# Fitting a nanobody to adenosylmethionine decarboxylase

A threonine on a helix of adenosylmethionine decarboxylase from Flavobacteriaceae offers a binder two kinds of chemistry at once: a methyl group to rest against and a hydroxyl to hydrogen-bond with. Around it lies a mix of hydrophobic and charged side chains, the site for our nanobody.

The target sequence, possibly one domain of the enzyme: MHIGIHATWDAYNCNAHAISFVDKVEGVLHVITDTLDLKEVNGSFKQFEPVGVTGVILLEESHISIHTWPEHNYAAIDVFSCKAFDADLVTEIIKKELLSNQVKTTILNRGSLEMVKNVQKVLR

The starting nanobody: EVQLVESGGGLVQPGGSLRLSCAASGFTILSGSGIGWVRRAPGKGEELVARIHARSGFTSYADSVKGRFTISADISKNTAYLQMNSLRVEDTAVYYCAKAEYDDDAGKYRFAYWGQGTLVTVSS

Co-folded model of the target and the binder:
């Protein structure tokens, strides 16, 4: 059993325009959060020059972030959540919205409950 | 109390068009869950033809129908539609409307509620 799930998406062969500017990139993150029915608390986005975006949206029990490199047609997206979510659905959204034909999805379980208990025993 | 009622099926010649409707009751289609169209032909398994998540506007299609079929939703009528153009004999099937629900155990949306189906026959 684990405290949370952390998923990452490496999106290759993205359309460069789709990942170059804050307006478009923020819109993609909102498609994801709206589809998963996740509530935004706050967000922060940085526009790099001449292109490229770093962004984070803080959600009620999680976050979503994105980093883009239009010069490499690549974007990195991640979600950490203490509740399960449909990572395969997010993969579909990323492919469609970023026009990517190759997305590597990695899922990590975070915070082993066994290790939390064992750390307390070791400190004795 | 969740109900889905399909209509609009019938006999049509190849190259023709049909519009299927799925009237929903007992829930709002504006929810985060998705509405899908699934078809079953004799001797074949189920195929997810199209899906819409009305809150985000996200849609997806099976490769076999891309460019020919369009899924949409009318929130005020609580109804989803499948516009089927350029119909082929291979599109002959019973078409079911289904509502997705998040399955915590599977970590995925799964179609949990189904209509009775509407028959589409494409024949010259």
């Amino acid at each position: 059993m684990h405290i949370g799930i952390h998923a990452t998406w490496d999106a290759y062969n993205c359309n460069a325009h789709a990942i170059s500017f804050v307006d478009k990139v923020e819109g993609v993150l909102h498609v994801i959060t709206d589809t998963l029915d996740l509530k935004e608390v706050n967000g922060s986005f940085k526009q790099f020059e001449p292109v490229g975006v770093t962004g984070v949206i803080l959600l009620e029990e999680s976050h979503i972030s994105i980093h883009t490199w239009p010069e490499h047609n690549y974007a990195a997206i991640d979600v950490f959540s203490c509740k399960a979510f449909d990572a395969d659905l997010v993969t579909e959204i990323i492919k469609k919205e970023l026009l990517s034909n190759q997305v590597k999805t990695t899922i990590l379980n975070r915070g082993s409950l066994e290790m939390v208990k064992n750390v307390q025993k070791v400190l004795r | 109390e969740v109900q889905l009622v399909e209509s609009g099926g019938g006999l049509v010649q190849p190259g023709g068009s049909l519009r299927l409707s799925c009237a929903a009751s007992g829930f709002t289609i504006l929810s985060g869950s998705g509405i899908g169209w699934v078809r079953r032909a004799p001797g074949k398994g189920e195929e997810l033809v199209a899906r819409i998540h009305a809150r985000s506007g996200f849609t997806s299609y099976a490769d076999s129908v891309k460019g020919r079929f369009t899924i949409s939703a009318d929130i005020s009528k609580n109804t989803a539609y499948l516009q089927m153009n350029s119909l082929r004999v291979e599109d002959t099937a019973v078409y079911y409307c289904a509502k997705a629900e998040y399955d915590d155990d599977a970590g995925k949306y799964r179609f949990a509620y189904w209509g009775q189906g509407t028959l589409v026959t494409v024949s010259s």

Every structure and binding change here is computed, and none has been checked by measurement. Numbering runs sequentially along each chain, without an antibody scheme.

In the binder's CDR2 loop, His53 and Ser56 meet that threonine, target Thr35, while Phe58 lies against the target's helices. Binder Arg51 and Arg55 form salt bridges, and Thr59 adds hydrogen bonds. From CDR3, Tyr102 and Tyr109 reach the target loop around Asp86. Each variant is made from the best design so far, called the template, and compared with it.

## Arg51Pro, Phe58Ile, Tyr102Leu and Gly107Pro

Problem: Would these mutations leave the binder holding the target any differently from the template?

Solution: Yes, far more weakly, the prediction says. In the template, binder Arg51 pairs with target Glu92, Phe58 covers target Val31 and Ile93, and Tyr102 and Gly107 sit by the target's Asp86 loop. The variant has no reliable pose, so its contacts are unknown. Losing the salt bridge, shrinking the rings or constraining the backbone with prolines could each contribute.

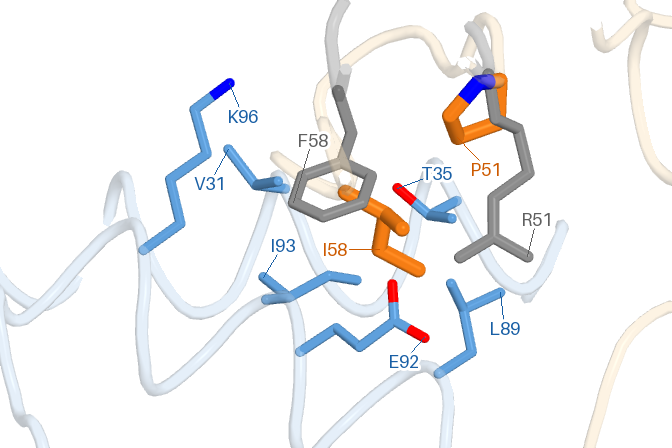
Phe58Ile and Arg51Pro on the template's pose near target Val31, Glu92 and Ile93, with old side chains gray, new ones orange and target residues blue. These views use one predicted model apiece and draw its polar contacts as dashes; the discussion ignores those that don't recur across predictions.

## Phe58Met, Tyr102Asn, Gly107Asn and Tyr109Arg

Problem: True or false: this set would boost affinity.

Solution: False; predicted affinity drops steeply. Binder Tyr109 normally lies against target Asp86 and Leu89, and its ring disappears along with those at 58 and 102. Losing so much flat packing surface may be why no convincing complex emerges.

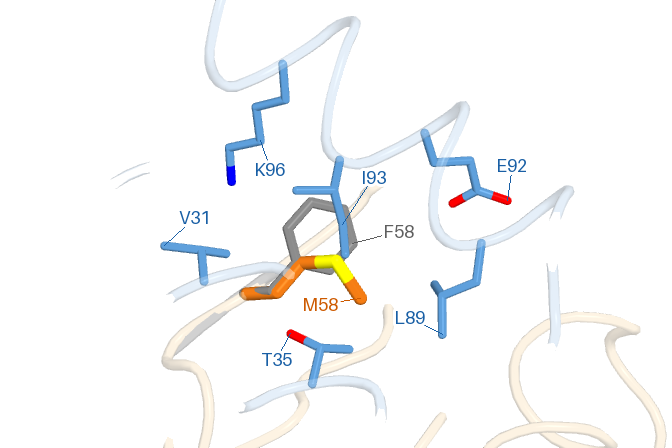
Phe58Met on the template's pose, beside target Val31, Ile93 and Lys96.

## Arg55Pro and Ser56Lys

Problem: Would the nanobody bind better or worse after this pair?

Solution: Much worse, as modelled. Binder Arg55 has a salt bridge to target Asp37, and Ser56 hydrogen-bonds to target Thr35. The variant cannot be placed with confidence, perhaps because proline lacks the charge, or because lysine crowds the helix.

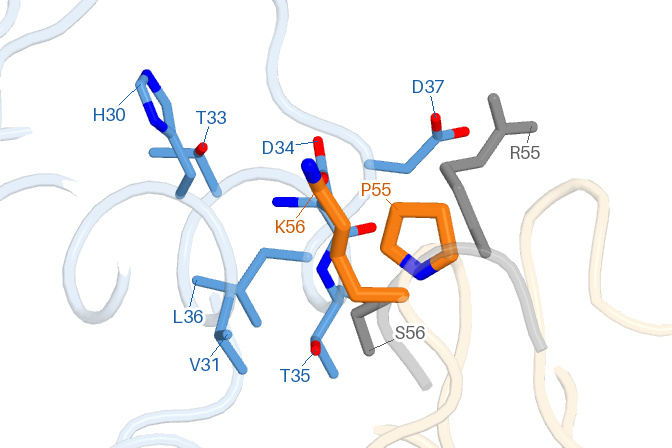
Ser56Lys and Arg55Pro overlaid on the template, near target Asp34, Thr35 and Asp37.

## Lys108Asn

Problem: Would Lys108Asn make any difference to binding?

Solution: Yes, predicted binding is far weaker, with no dependable pose. Binder Lys108 only grazes target Asp86 and Asp88, so direct contacts do not explain the loss. Its positive charge may complement this acidic patch from a distance.

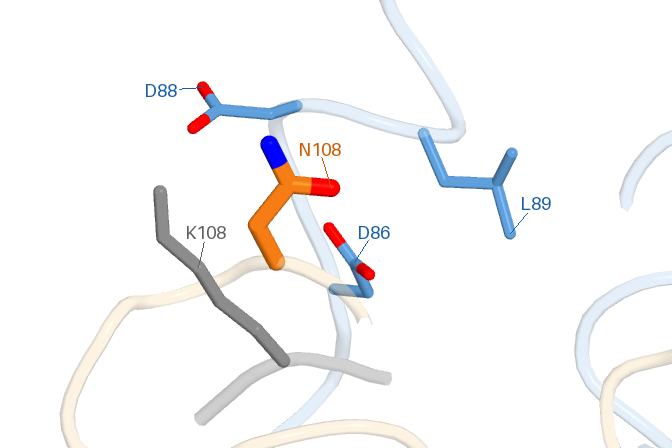
Lys108Asn on the template's pose, with target Asp86, Asp88 and Leu89.

## Gly32Lys, Thr59Gln, Gly107His and Lys108Tyr

Problem: True or false: these mutations would raise affinity.

Solution: False; computed affinity falls sharply. In the template, binder Thr59 hydrogen-bonds to target Lys96, while the other three positions merely skim the target. Added bulk or the lost charge at 108 could be responsible, but the pose is too uncertain to say.

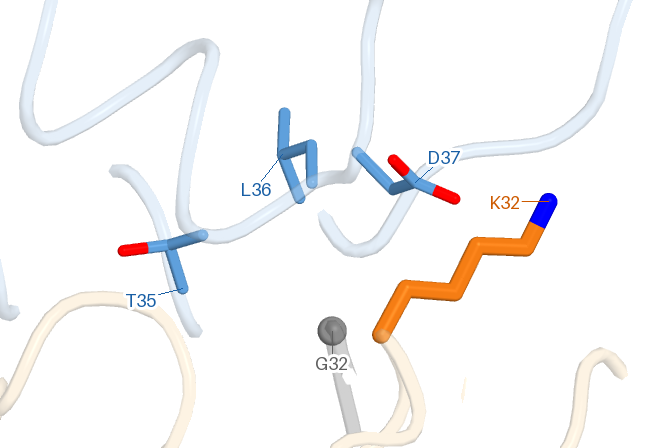
Gly32Lys beside target Thr35, Leu36 and Asp37.

## Ser56Val

Problem: Is binding better or worse after Ser56Val?

Solution: Far worse, by prediction. Binder Ser56 nestles against target Val31, Asp34 and Thr35, hydrogen-bonding to the last. Valine is bulkier and has no hydroxyl, a plausible reason why the variant finds no clear fit.

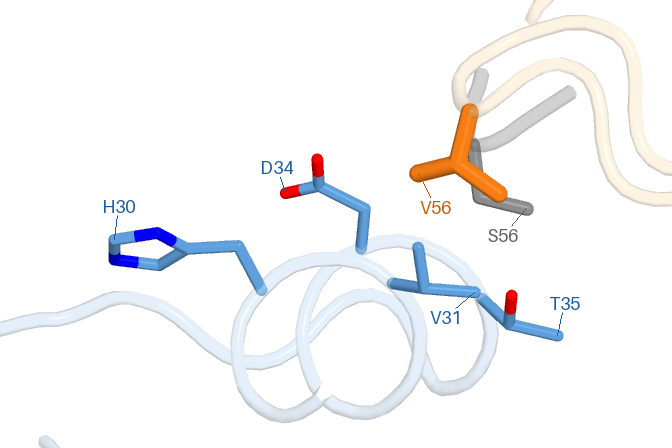
Ser56Val overlaid on the template, against target Val31, Asp34 and Thr35.

## His53Phe and Tyr102Leu

Problem: Would this pair change how the nanobody binds?

Solution: Yes, it is predicted to bind more strongly. Binder Phe53 keeps the histidine's contact with target Thr35 and also reaches Leu89, a natural partner for a nonpolar ring. Binder Leu102 retains target Ala84 but gives up the tyrosine's packing against Phe85 and Asp86, along with its hydrogen bond to the Phe85 backbone.

The new hydrophobic contact may outweigh those losses, though neither mutation is tested alone. Both enter the template.

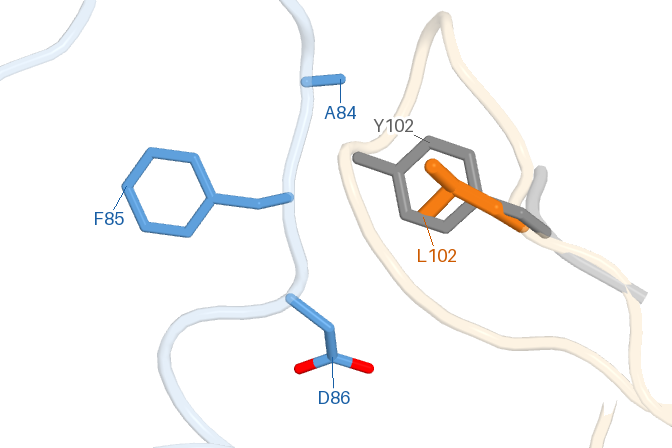
Tyr102Leu beside target Ala84, Phe85 and Asp86.

## Phe58Ala and Lys108Asn

Problem: True or false: these two would strengthen binding.

Solution: False; modelled affinity plunges, and no trustworthy pose remains. In the new template, binder Phe58 spans target Val31, Leu89, Glu92, Ile93 and Lys96, and binder Lys108 now forms a salt bridge with target Asp88. Alanine probably leaves a gap, but Lys108Asn is already costly alone in the starting design.

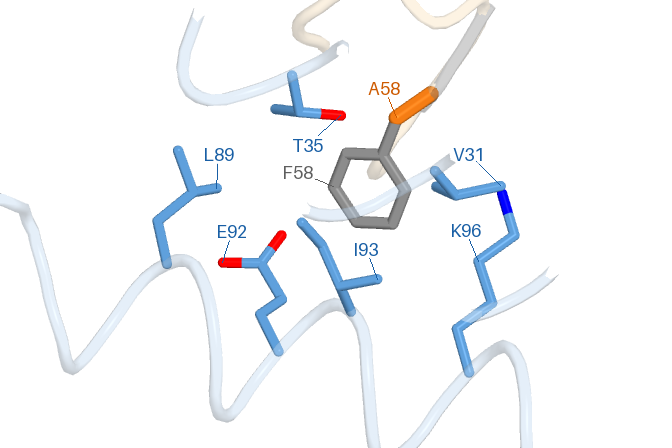
Phe58Ala on the template's pose, facing target Val31, Leu89 and Ile93.

## Gly107Glu

Problem: Would the binder do better or worse with Gly107Glu?

Solution: Much worse, according to the prediction. Binder Gly107 lightly brushes the target from Ala84 to Ala87. The variant's placement is unresolved, but glutamate would bring negative charge near target Asp86, so repulsion is a reasonable guess.

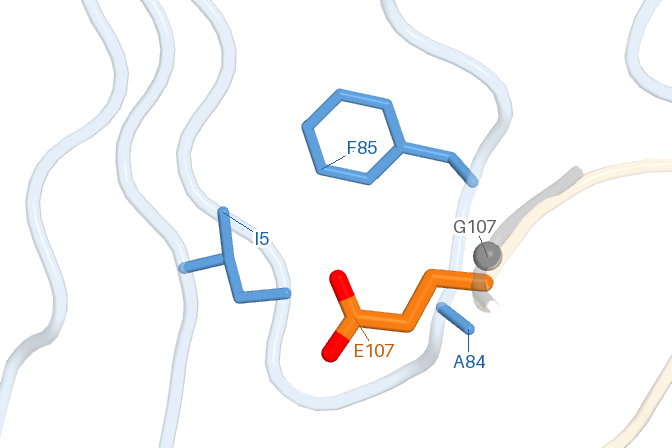
Gly107Glu overlaid on the template, near target Ile5, Ala84 and Phe85.

## Asp104Ser

Problem: Would Asp104Ser alter binding?

Solution: No, predicted binding is essentially the same. Aspartate and serine alike make only glancing contact with target Ala84, suggesting that this aspartate's charge contributes little. The template keeps Asp104.

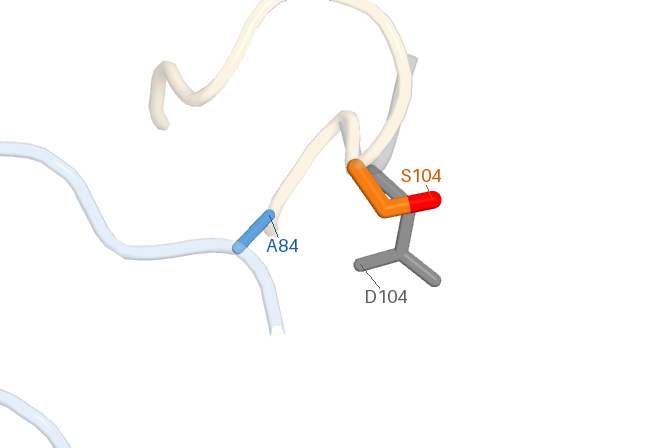
Asp104Ser next to target Ala84.

## Ser56Thr, Phe58Arg, Asp104Val and Lys108Asn

Problem: True or false: this combination would increase affinity.

Solution: False; expected affinity is far lower, with no settled pose. Threonine keeps a hydroxyl but adds bulk by target Thr35, arginine puts charge where a ring covers target Val31 and Ile93, and asparagine cannot form the salt bridge to target Asp88. Any of these might matter more than the peripheral change at binder position 104.

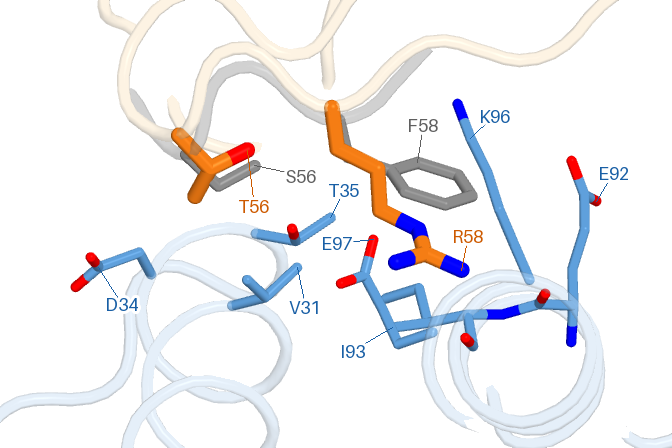
Phe58Arg and Ser56Thr on the template's pose, with target Val31, Thr35 and Ile93.

## Ser56Asn

Problem: Would the nanobody bind better or worse after Ser56Asn?

Solution: Far worse, as computed, and the complex becomes uncertain. Asparagine can form hydrogen bonds, so polarity alone seems insufficient beside target Thr35. Every replacement tried for binder Ser56 is larger than serine, which points to a tight space.

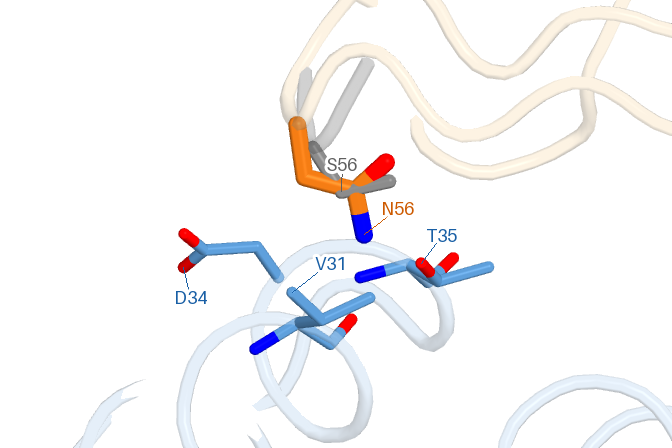
Ser56Asn overlaid on the template, beside target Val31, Asp34 and Thr35.

## Gly107Ile

Problem: Would the nanobody bind any differently with Gly107Ile?

Solution: Yes, much more weakly in the model, which cannot place it reliably. Where binder Gly107 skirts target Ala84 and Phe85, isoleucine adds a side chain that branches close to the backbone. That shape may be awkward for the loop.

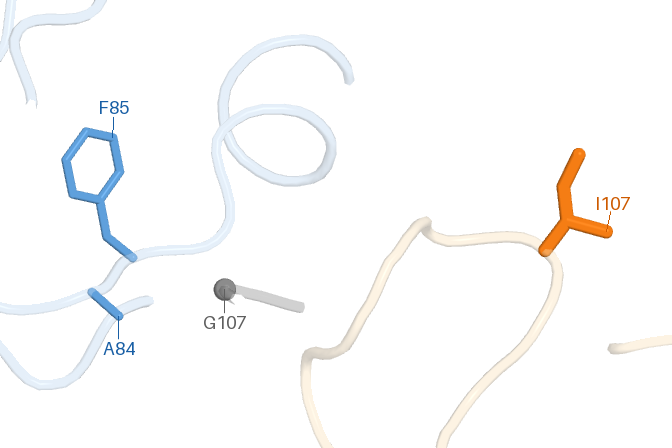
Gly107Ile on the template's pose, near target Ala84 and Phe85.

## Ser31Pro and Asp104Phe

Problem: True or false: this pair would improve affinity.

Solution: False; predicted affinity falls a long way, leaving no credible pose. Binder Ser31 has no lasting target contact and Asp104 hardly reaches target Ala84, so the contacts offer no explanation. Proline might distort CDR1, or the new ring might crowd CDR3.

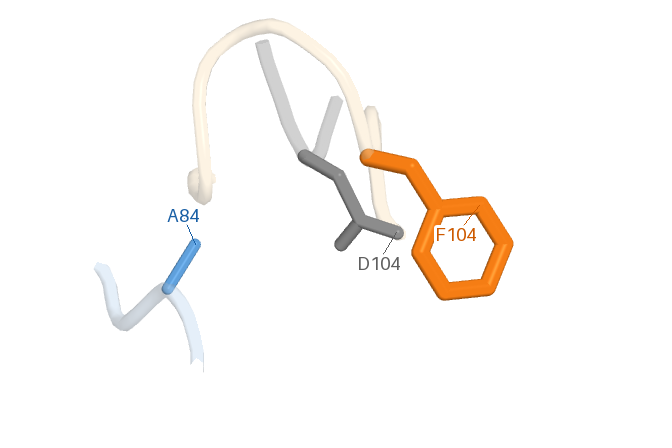
Asp104Phe overlaid on the template, by target Ala84.

## Asp104Glu

Problem: Would binding be better or worse after Asp104Glu?

Solution: Better, the prediction suggests. Glutamate carries the same charge on a chain one carbon longer, yet it too only grazes target Ala84. The contacts leave the gain unexplained. Glu104 joins the template.

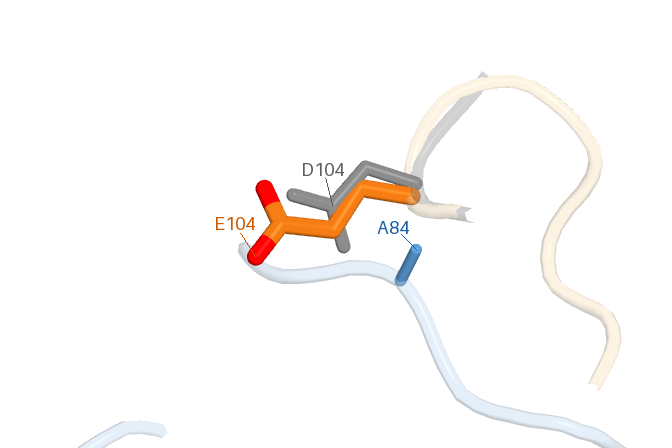
Asp104Glu next to target Ala84.

## Thr28Asn, Ala54Pro, Arg55Lys and Gly107Arg

Problem: Would these mutations change the binder's hold on the target?

Solution: Yes, it is predicted to hold more strongly. Binder Arg107 goes beyond glycine's faint contacts, lying against target Ile5 and hydrogen-bonding to target Asn109. Its flexible stem and polar tip may suit these strand residues in a way that acidic glutamate and branched isoleucine do not. Binder Glu104 now settles against target Ala84 too.

Binder Lys55 preserves the contact with target Asp34 and the salt bridge to Asp37, though it sits near the like charge of target Lys39. Binder positions 28 and 54 make no consistent target contact before or after. No single mutation can claim the gain, and all four enter the template.

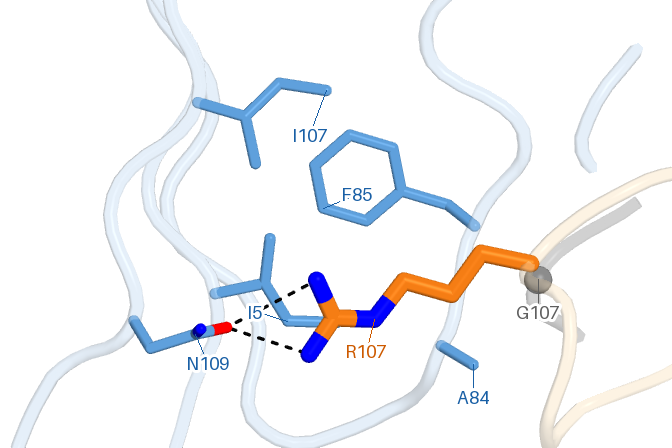
Gly107Arg among target Ile5, Ala84, Phe85, Ile107 and Asn109.

## Leu102Asn

Problem: True or false: Leu102Asn would boost affinity.

Solution: False; computed affinity is much lower, and the pose is in doubt. Binder Leu102 rests on the methyl group of target Ala84. Asparagine is similar in shape but polar, so this position probably needs the nonpolar surface that leucine or a tyrosine ring supplies.

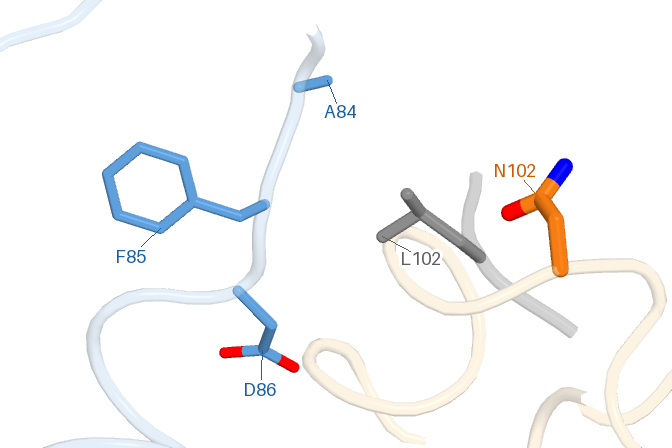
Leu102Asn on the template's pose, beside target Ala84, Phe85 and Asp86.

## Arg51Gln, Thr59Ala, Glu104Asp and Arg107Gln

Problem: Would the nanobody bind better or worse with this set?

Solution: Far worse, by prediction, with no well-defined complex. The binder loses the charge that pairs with target Glu92 and the hydroxyl available to target Lys96. Its side chains reaching target Ala84, Ile5 and Asn109 also shorten. The individual costs cannot be separated, and the template stands.

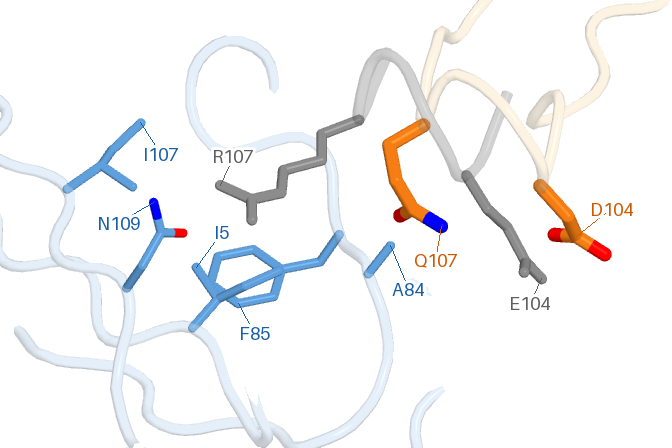
Arg107Gln and Glu104Asp overlaid on the template, near target Ile5, Ala84 and Asn109.

## What this target wants from a binder

The best design carries Thr28Asn, His53Phe, Ala54Pro, Arg55Lys, Tyr102Leu, Asp104Glu and Gly107Arg. Its interface is modelled with confidence, and it is predicted to bind far better than the starting nanobody.

Its sequence: EVQLVESGGGLVQPGGSLRLSCAASGFNILSGSGIGWVRRAPGKGEELVARIFPKSGFTSYADSVKGRFTISADISKNTAYLQMNSLRVEDTAVYYCAKAELDEDARKYRFAYWGQGTLVTVSS

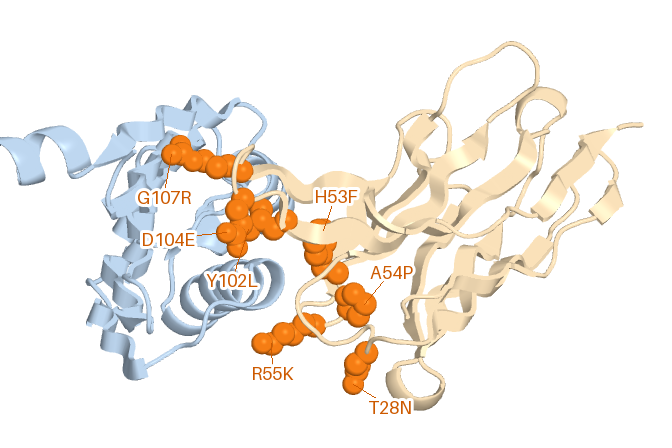
The whole final complex, with the target pale blue, the binder pale orange and side chains that differ from the start as orange spheres.

In the binder's CDR2, the predictions favor aromatic rings at 53 and 58, covering target Thr35, Val31, Leu89 and Ile93, with a small, hydrogen-bonding serine at 56. Positive side chains at 51 and 55 meet target Glu92 and Asp37, and Thr59 bonds to target Lys96. Of these positions, only 56 is tested on its own.

In CDR3, they favor leucine at 102 and glutamate at 104 beside target Ala84, and lysine at 108 opposite target Asp88. Less directly, they support a long arginine at 107 reaching the target's strands and a tyrosine at 109 against target Asp86 and Leu89.

The predictions argue most clearly against enlarging binder Ser56, putting asparagine at 102 or 108, and placing glutamate or isoleucine at 107. Every combination that removes the Phe58 ring also fares much worse, so they favor keeping it.